# Mutations in a minibinder against an NfeD-like C-terminal domain-containing protein

The starting design is a 91-residue minibinder that rests a short strand and three helices against its target, an NfeD-like C-terminal domain-containing protein from a Deltaproteobacteria bacterium. All structures and binding outcomes here are computed, not measured.

Target sequence, possibly a single domain of the protein: MAIFESLANSLKVLAVGDRVKVTLRPEIGRFPNPMEGQITQKDDSGSFSLKTEHGIIRVSAGDILSITRLTVA

Starting binder sequence: SNPEVINFNFSYEEMKQILREFVEFLRRQPDPKAALREQFGSPESFFKFLRDIFMSNARRVAREEGKSEEEVRREIEELLDRARAEVEAIL

Modelled complex:
């Protein structure tokens, strides 16, 4: 099973402007969970900024349980 | 199982497989530095990304394997250190 390729391809398709639902790990209690918003910044280490109805929230890869792309045609 | 969902939960065996596949991916590249820069910015950035994800899994992995979280964190550090050395040899 090509787990690395699946992860890398999934991360590659996430782009600034995409709308996502981020499920945070339960031990992260500082933010709404799950969060919905638009990716406004993405850095090389996998951290990104999410514009939500409550403001801009910075999310690191270590906070995340899963990401769902909210792609509406 | 949903193709639109990106999962950040990995077993310890999956962590090992991810690192093995990453090294193998780089070994196949005609220009590994360019491939890394294009996709991940730098080796350091990508290893920070993986470290953050793997360490966030440490408590769950420890529970599943009957080990202390500290022991699992050390094992993850060793995996990352070995992979980092292999990548440096490629670059």
């Amino acid at each position: 099973m090509a787990i690395f390729e699946s992860l890398a391809n999934s991360l590659k398709v996430l782009a600034v402007g995409d709308r996502v639902k981020v499920t945070l790990r339960p031990e992260i209690g500082r933010f709404p969970n799950p969060m919905e918003g638009q990716i406004t910044q993405k850095d090389d280490s996998g951290s990104f900024s999410l514009k939500t109805e409550h403001g801009i929230i910075r999310v690191s890869a270590g906070d995340i349980l899963s990401i769902t792309r909210l792609t509406v045609a | 199982s949903n193709p639109e969902v990106i999962n950040f939960n990995f077993s310890y065996e999956e962590m090992k497989q991810i690192l093995r596949e990453f090294v193998e991916f780089l070994r196949r590249q005609p220009d590994p530095k360019a491939a890394l820069r294009e996709q991940f910015g730098s080796p350091e950035s990508f290893f920070k990304f993986l470290r953050d994800i793997f360490m966030s899994n440490a408590r769950r992995v420890a529970r599943e394997e009957g080990k202390s979280e500290e022991e699992v964190r050390r094992e993850i550090e060793e995996l990352l250190d070995r992979a980092r050395a292999e990548v440096e040899a490629i670059l």

The backbone of binder Glu4, Ile6 and Phe8 pairs with a target strand at Arg69, Ile67 and Leu65. Binder Phe22, Phe25, Phe40 and Phe46 gather around Phe4 in the target's N-terminal helix. The binder's third helix runs past target Asp44, Ser45 and Ala61 and reaches Arg25.

Each design is compared with the parent sequence, meaning the best design up to that point.

## Aspartate in place of Lys48

With aspartate in place of Lys48, predicted binding is about the same, and the mutation is not kept. The lysine, in the third helix, lies against target Ser45, while the shorter aspartate finds no lasting partner. Nearby, binder Asp52 gains a hydrogen bond to the backbone of target Gly62. Either the lysine contributes little or the new bond offsets its loss.

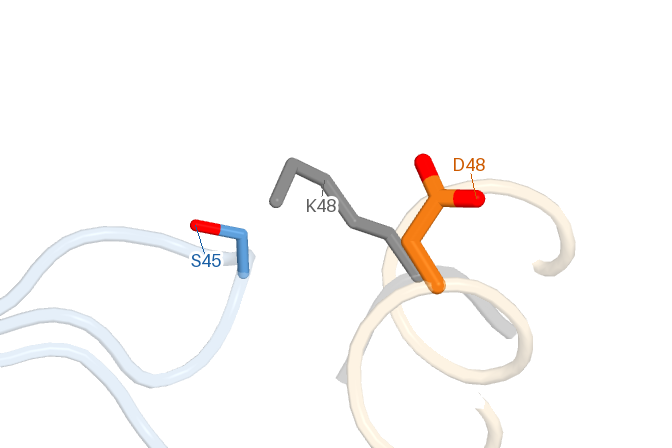
Aspartate in place of Lys48 near target Ser45, with the old side chain in gray, the new one in orange and the target in blue. In every panel, a dashed line is a polar contact in that particular model; only those that persist from model to model count as bonds in the text.

## Aspartate in place of Asn9

Aspartate in place of Asn9 leaves the design about as likely to bind, by the model, so asparagine stays. This loop residue trades a hydrogen bond with target Arg25 for a salt bridge and also touches target Leu65. Pairing opposite charges may bring no net gain because both must give up some contact with water.

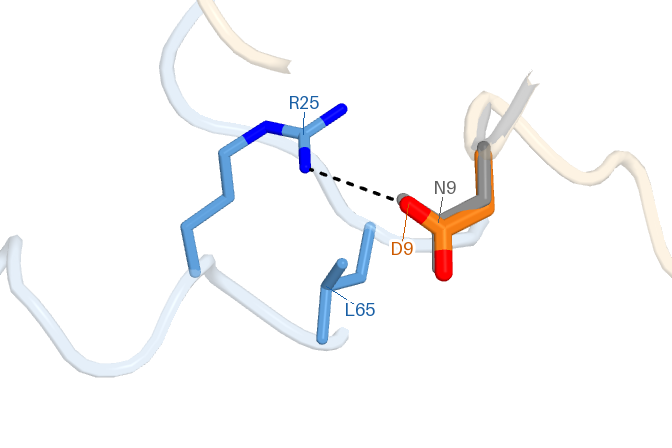
Aspartate in place of Asn9, with target Arg25 and Leu65.

## Valine in place of Phe49

Valine in place of Phe49 gives a comparable predicted binder and is not carried forward. The phenylalanine reaches from the third helix to target Leu7, Leu11, Ser45, Gly46 and Ala61, whereas valine only grazes Leu11 and the loop from Asp44 to Gly46. The contacts do not explain why so much packing can be lost at no evident cost.

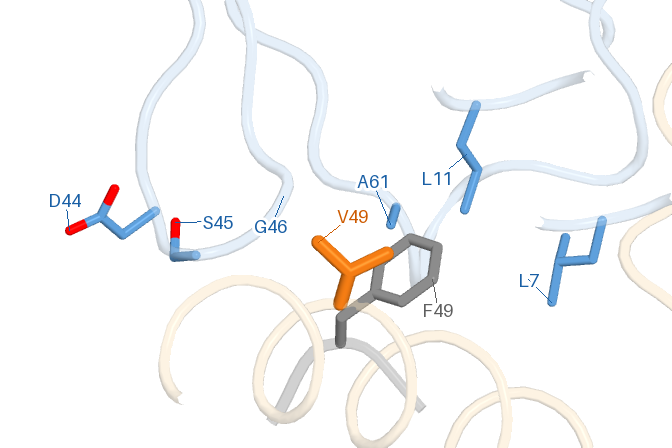
Valine in place of Phe49, among target Leu7, Leu11, Ser45, Gly46 and Ala61.

## Tyrosine in place of Phe8

Tyrosine in place of Phe8 is predicted to strengthen binding greatly, and this design becomes the parent sequence. In the loop after the binder's strand, phenylalanine lies against target Ala61, Ile64 and Leu65. Tyrosine instead meets Leu7, Ser10, Ile64 and Ile67 and forms a hydrogen bond with Ser10. The backbone bonds to target Arg25 and Leu65 remain.

The likely advantage is that the ring sits between the target's helix and strand while the hydroxyl finds a polar partner. The gain comes even though binder Gln17 and Glu21 lose contacts with target Ile3.

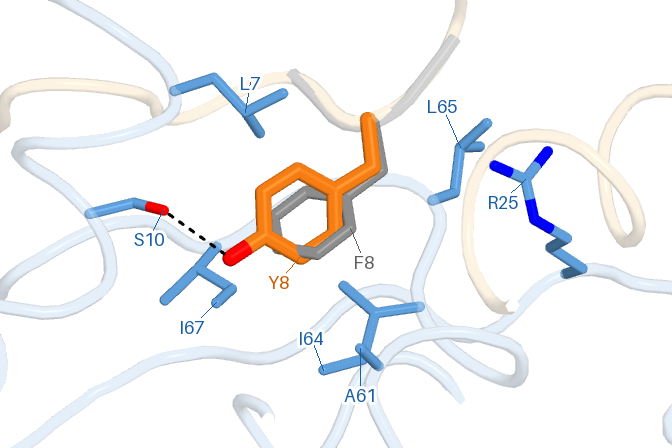
Tyrosine in place of Phe8, with target residues including Leu7, Ser10, Ile64 and Ile67.

## Methionine in place of Tyr8

The design with methionine in place of Tyr8 is expected to be a much weaker binder, so tyrosine is retained. Methionine keeps the backbone bonds and touches target Leu7, Ile64 and Leu65, but loses Ser10 and Ile67. Binder Ile6 also parts from target Leu14, and new contacts elsewhere, such as binder Phe40 with target Leu11, do not compensate. A flexible nonpolar chain seems a poor substitute for a ring carrying a hydroxyl.

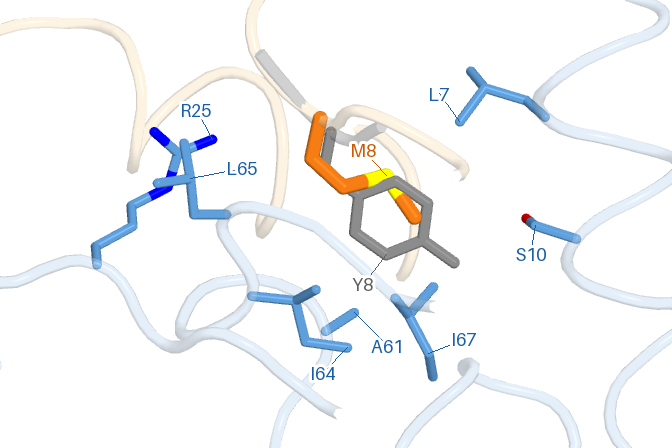
Methionine in place of Tyr8, near target Leu7, Ser10, Ile64, Leu65 and Ile67.

## Aspartate in place of Ile53

Aspartate in place of Ile53 makes the design far less likely to bind, by the model, and is dropped. Isoleucine in the third helix rests on target Ala61. The aspartate design has no reliably predicted arrangement, so its contacts cannot be described. Plausibly, a charge is costly against this small nonpolar surface, where nothing replaces the water it would shed.

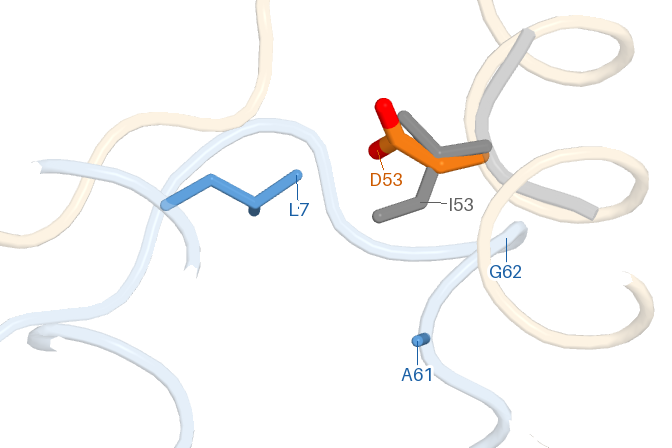
Aspartate in place of Ile53, with target Leu7, Ala61 and Gly62.

## Methionine in place of Ile6, alanine in place of Ser45 and valine in place of Ile53

Together, methionine in place of Ile6, alanine in place of Ser45 and valine in place of Ile53 give a better predicted binder. All three enter the parent sequence.

On the strand, Met6 keeps isoleucine's contacts with target Ser10 and Leu14 and its backbone bond to Ile67, and extends to Val13. In the third helix, binder Ala45 still touches target Asp44 and adds a backbone hydrogen bond to target Ser45, while Val53 preserves the nonpolar contact with target Ala61.

Elsewhere, binder Glu21 regains its bond to the backbone of target Ile3, Tyr8 loses touch with target Ile67, and binder Arg60 comes near the similarly charged target Arg25. Wider coverage of the target helix may help, but no single mutation can be credited.

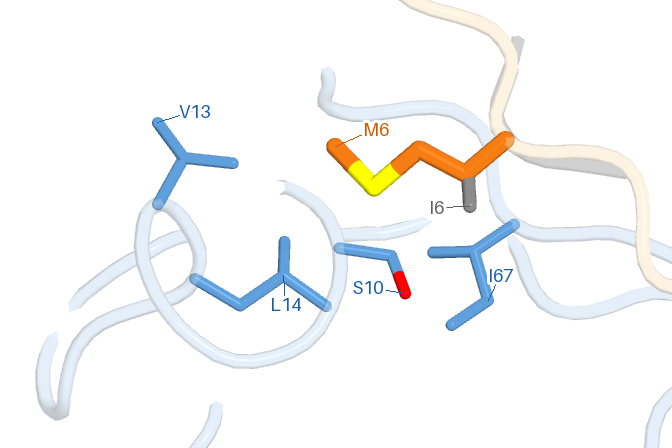
Methionine in place of Ile6, with target Ser10, Val13, Leu14 and Ile67.

## Glutamine in place of Asn57

Glutamine in place of Asn57 is predicted to weaken binding and is not adopted. The asparagine, in the third helix, only brushes target Arg25, and the longer glutamine settles against it. Binder Met6 gains contact with target Ile67, but Tyr8 loses its packing against target Ser10, Ile18 its contact with target Phe4, and Gln39 its hydrogen bond to target Lys12. The closer fit at Arg25 may come at the expense of the target helix.

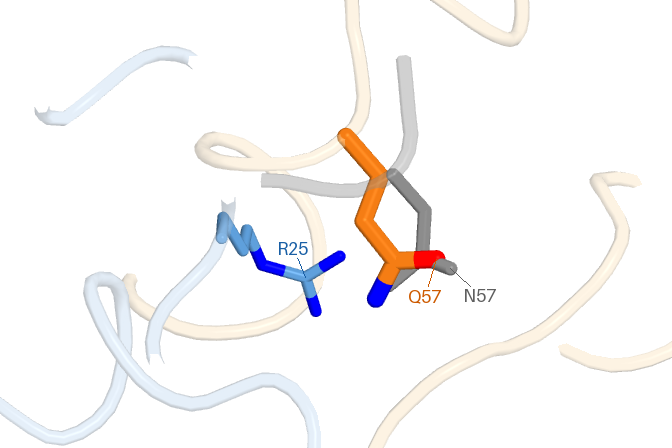
Glutamine in place of Asn57, beside target Arg25.

## Threonine in place of Tyr8

Threonine in place of Tyr8 yields a poorer predicted binder, leaving the parent sequence unchanged. Threonine forms hydrogen bonds with target Arg25 and the backbone of Ile64 and Leu65, but gives up tyrosine's contacts with Leu7 and Ser10. Binder Met6 also trades target Val13 and Leu14 for Ile67. Extra polar bonds apparently cannot replace the reach to the target helix.

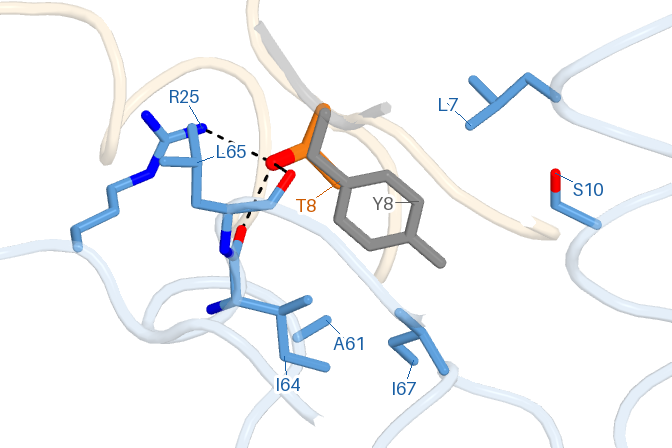
Threonine in place of Tyr8, with target Leu7, Ser10, Arg25, Ile64 and Leu65.

## Threonine in place of Phe49

With threonine in place of Phe49, the design is expected to be a far weaker binder, and phenylalanine stays. The ring covers a largely nonpolar patch around target Leu7, Leu11 and Ala61, while the threonine design cannot be placed with confidence. Similarly sized valine is tolerated, which points to polarity more than lost bulk. That inference is tentative, since the two mutations have different parent sequences.

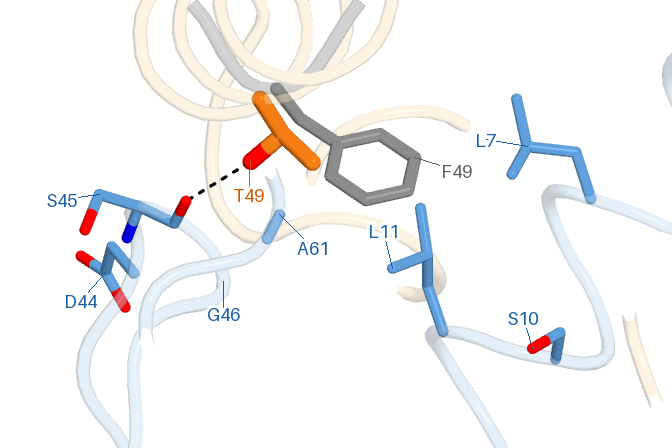
Threonine in place of Phe49, near target Leu7, Leu11, Ser45, Gly46 and Ala61.

## Asparagine in place of Tyr8

Asparagine in place of Tyr8 leaves the design less likely to bind, by the model, and is set aside. It bonds to the backbone of target Ala61 and Ile64 but loses the ring's packing and the bond to Ser10. As with threonine here, binder Met6 leaves target Val13 and Leu14, and Ile18 leaves target Phe4. A short polar side chain again seems to loosen the hold on the target helix.

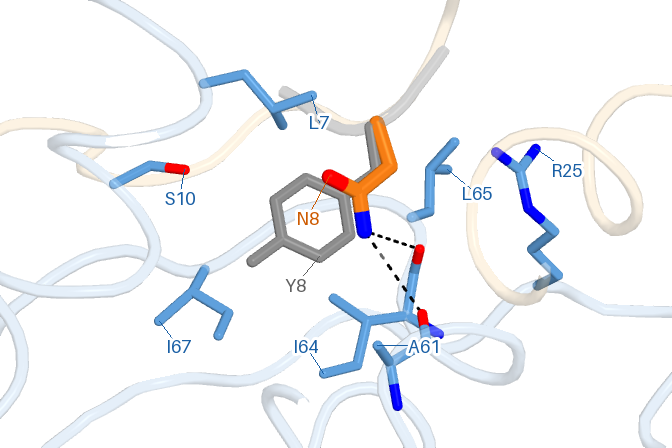
Asparagine in place of Tyr8, with target Leu7, Ser10, Ala61 and Ile64.

## Glycine in place of Ser56

Glycine in place of Ser56 is expected to make a stronger binder, and it joins the parent sequence. Serine in the third helix touches target Arg25 and Gly62 and forms a hydrogen bond with the arginine. Glycine bonds to Arg25 through its backbone, and binder Asn57 gains a bond to that residue as Asn9 loses one.

Binder Arg60 is no longer close to Arg25, Arg59 meets target Glu27, and Tyr8 recovers target Ile67. Glycine usually destabilizes a helix, but here removing the side chain may allow a better fit around Arg25 with less charge repulsion.

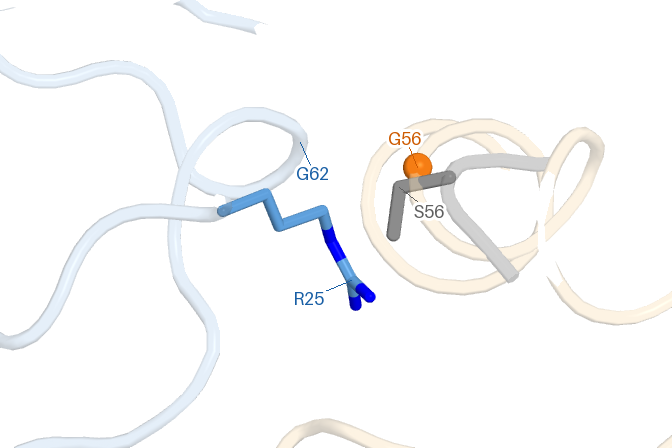
Glycine in place of Ser56, with target Arg25 and Gly62.

## Asparagine in place of Val5

Asparagine in place of Val5 has little effect on predicted binding, so valine remains. On the binder's strand, valine makes only glancing contact with target Ser66, Ile67 and Thr68, and asparagine forms a hydrogen bond to Thr68. That bond may be worth little more than the bonds to water it replaces.

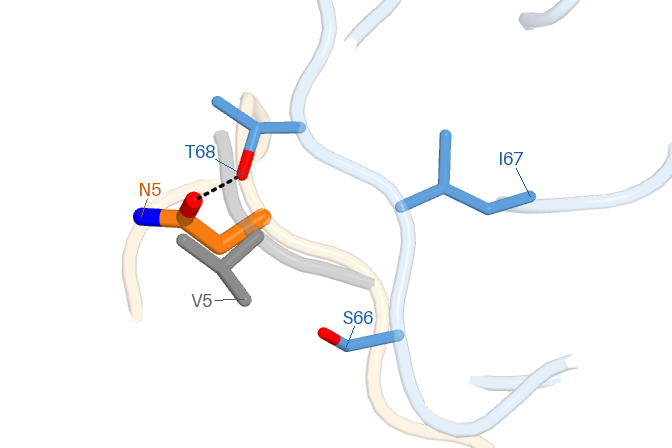
Asparagine in place of Val5, alongside target Ser66, Ile67 and Thr68.

## Histidine in place of Asp52

Histidine in place of Asp52 makes a poorer predicted binder and is not kept. From the third helix, aspartate lightly touches target Ala61 and Gly62. Histidine skims these as well as Ser45 and Ser60. Such faint contacts do not explain the result, though added bulk or the lost negative charge could matter.

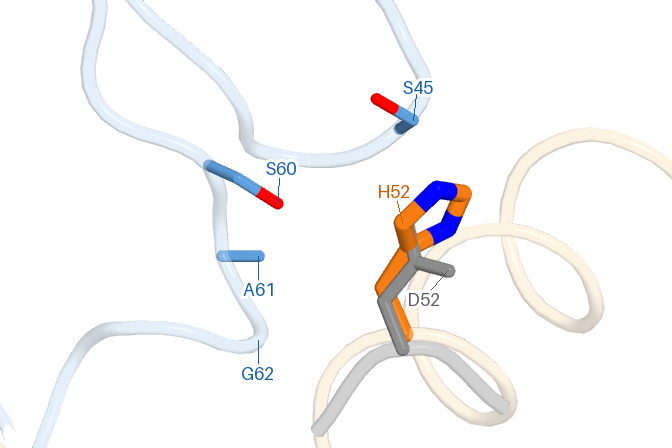
Histidine in place of Asp52, with target Ser45, Ser60, Ala61 and Gly62.

## Asparagine in place of Phe25

The design with asparagine in place of Phe25 is about as likely to bind, by the model, and the parent sequence stands. Both side chains reach from the first helix to target Phe4. Other binder rings also surround Phe4, which may make this one dispensable.

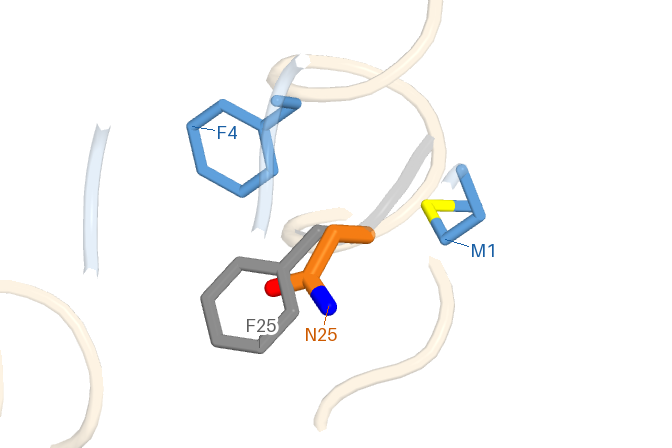
Asparagine in place of Phe25, near target Met1 and Phe4.

## Histidine in place of Glu21

Histidine in place of Glu21 is predicted neither to strengthen nor to weaken binding appreciably, so glutamate stays. From the first helix, glutamate bonds to the backbone of target Met1, Ile3 and Phe4, as suits an acidic group at the start of a helix. Histidine keeps only the Met1 bond but still lies against Met1 and Phe4. Binder Val53 gains contact with target Ala61, while Phe10 loses target Ile3. The retained packing may be enough here.

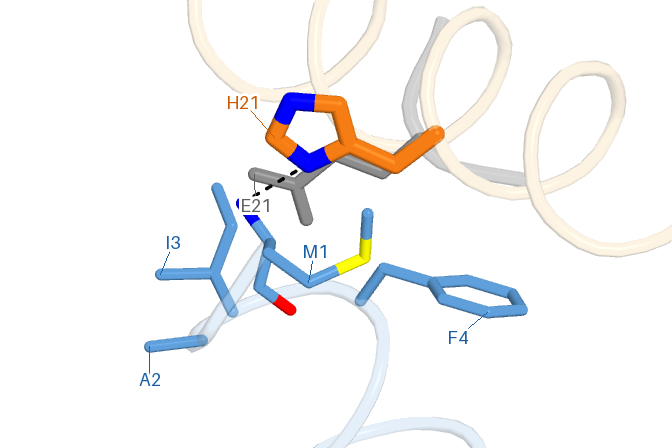
Histidine in place of Glu21, with target Met1, Ala2, Ile3 and Phe4.

## The resulting design and what the target favors

Best design overall: SNPEVMNYNFSYEEMKQILREFVEFLRRQPDPKAALREQFGSPEAFFKFLRDVFMGNARRVAREEGKSEEEVRREIEELLDRARAEVEAIL

It carries methionine in place of Ile6, tyrosine in place of Phe8, alanine in place of Ser45, valine in place of Ile53 and glycine in place of Ser56. It is a far better predicted binder than the starting design, and its interface is modelled with confidence.

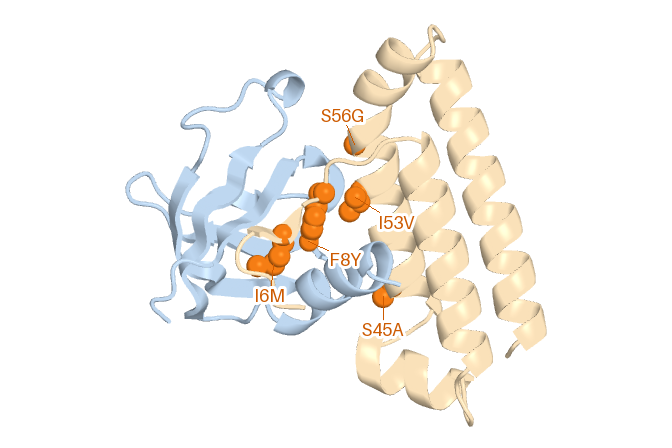
The whole final complex, with the target in pale blue, the binder in pale orange and the side chains that differ from the start as orange spheres.

The predictions favor a binder that pairs its backbone with the target strand from Leu65 to Arg69 and covers the nonpolar face of the N-terminal helix, with aromatic residues around target Phe4. The clearest preference is tyrosine at binder position 8, spanning helix and strand and bonding to target Ser10. Phenylalanine, methionine, threonine and asparagine all fare worse there.

In the binder's third helix, the predictions favor nonpolar side chains at positions 49 and 53, and glycine at 56 beside target Arg25. Met6, Ala45 and Val53 are supported only as a set. Binder positions 5, 9, 21, 25 and 48 each tolerate the one substitution tried.

The mutations to avoid, by the model, are threonine at 49, aspartate at 53, histidine at 52 and glutamine at 57, along with those that add local hydrogen bonds while giving up packing against the target helix.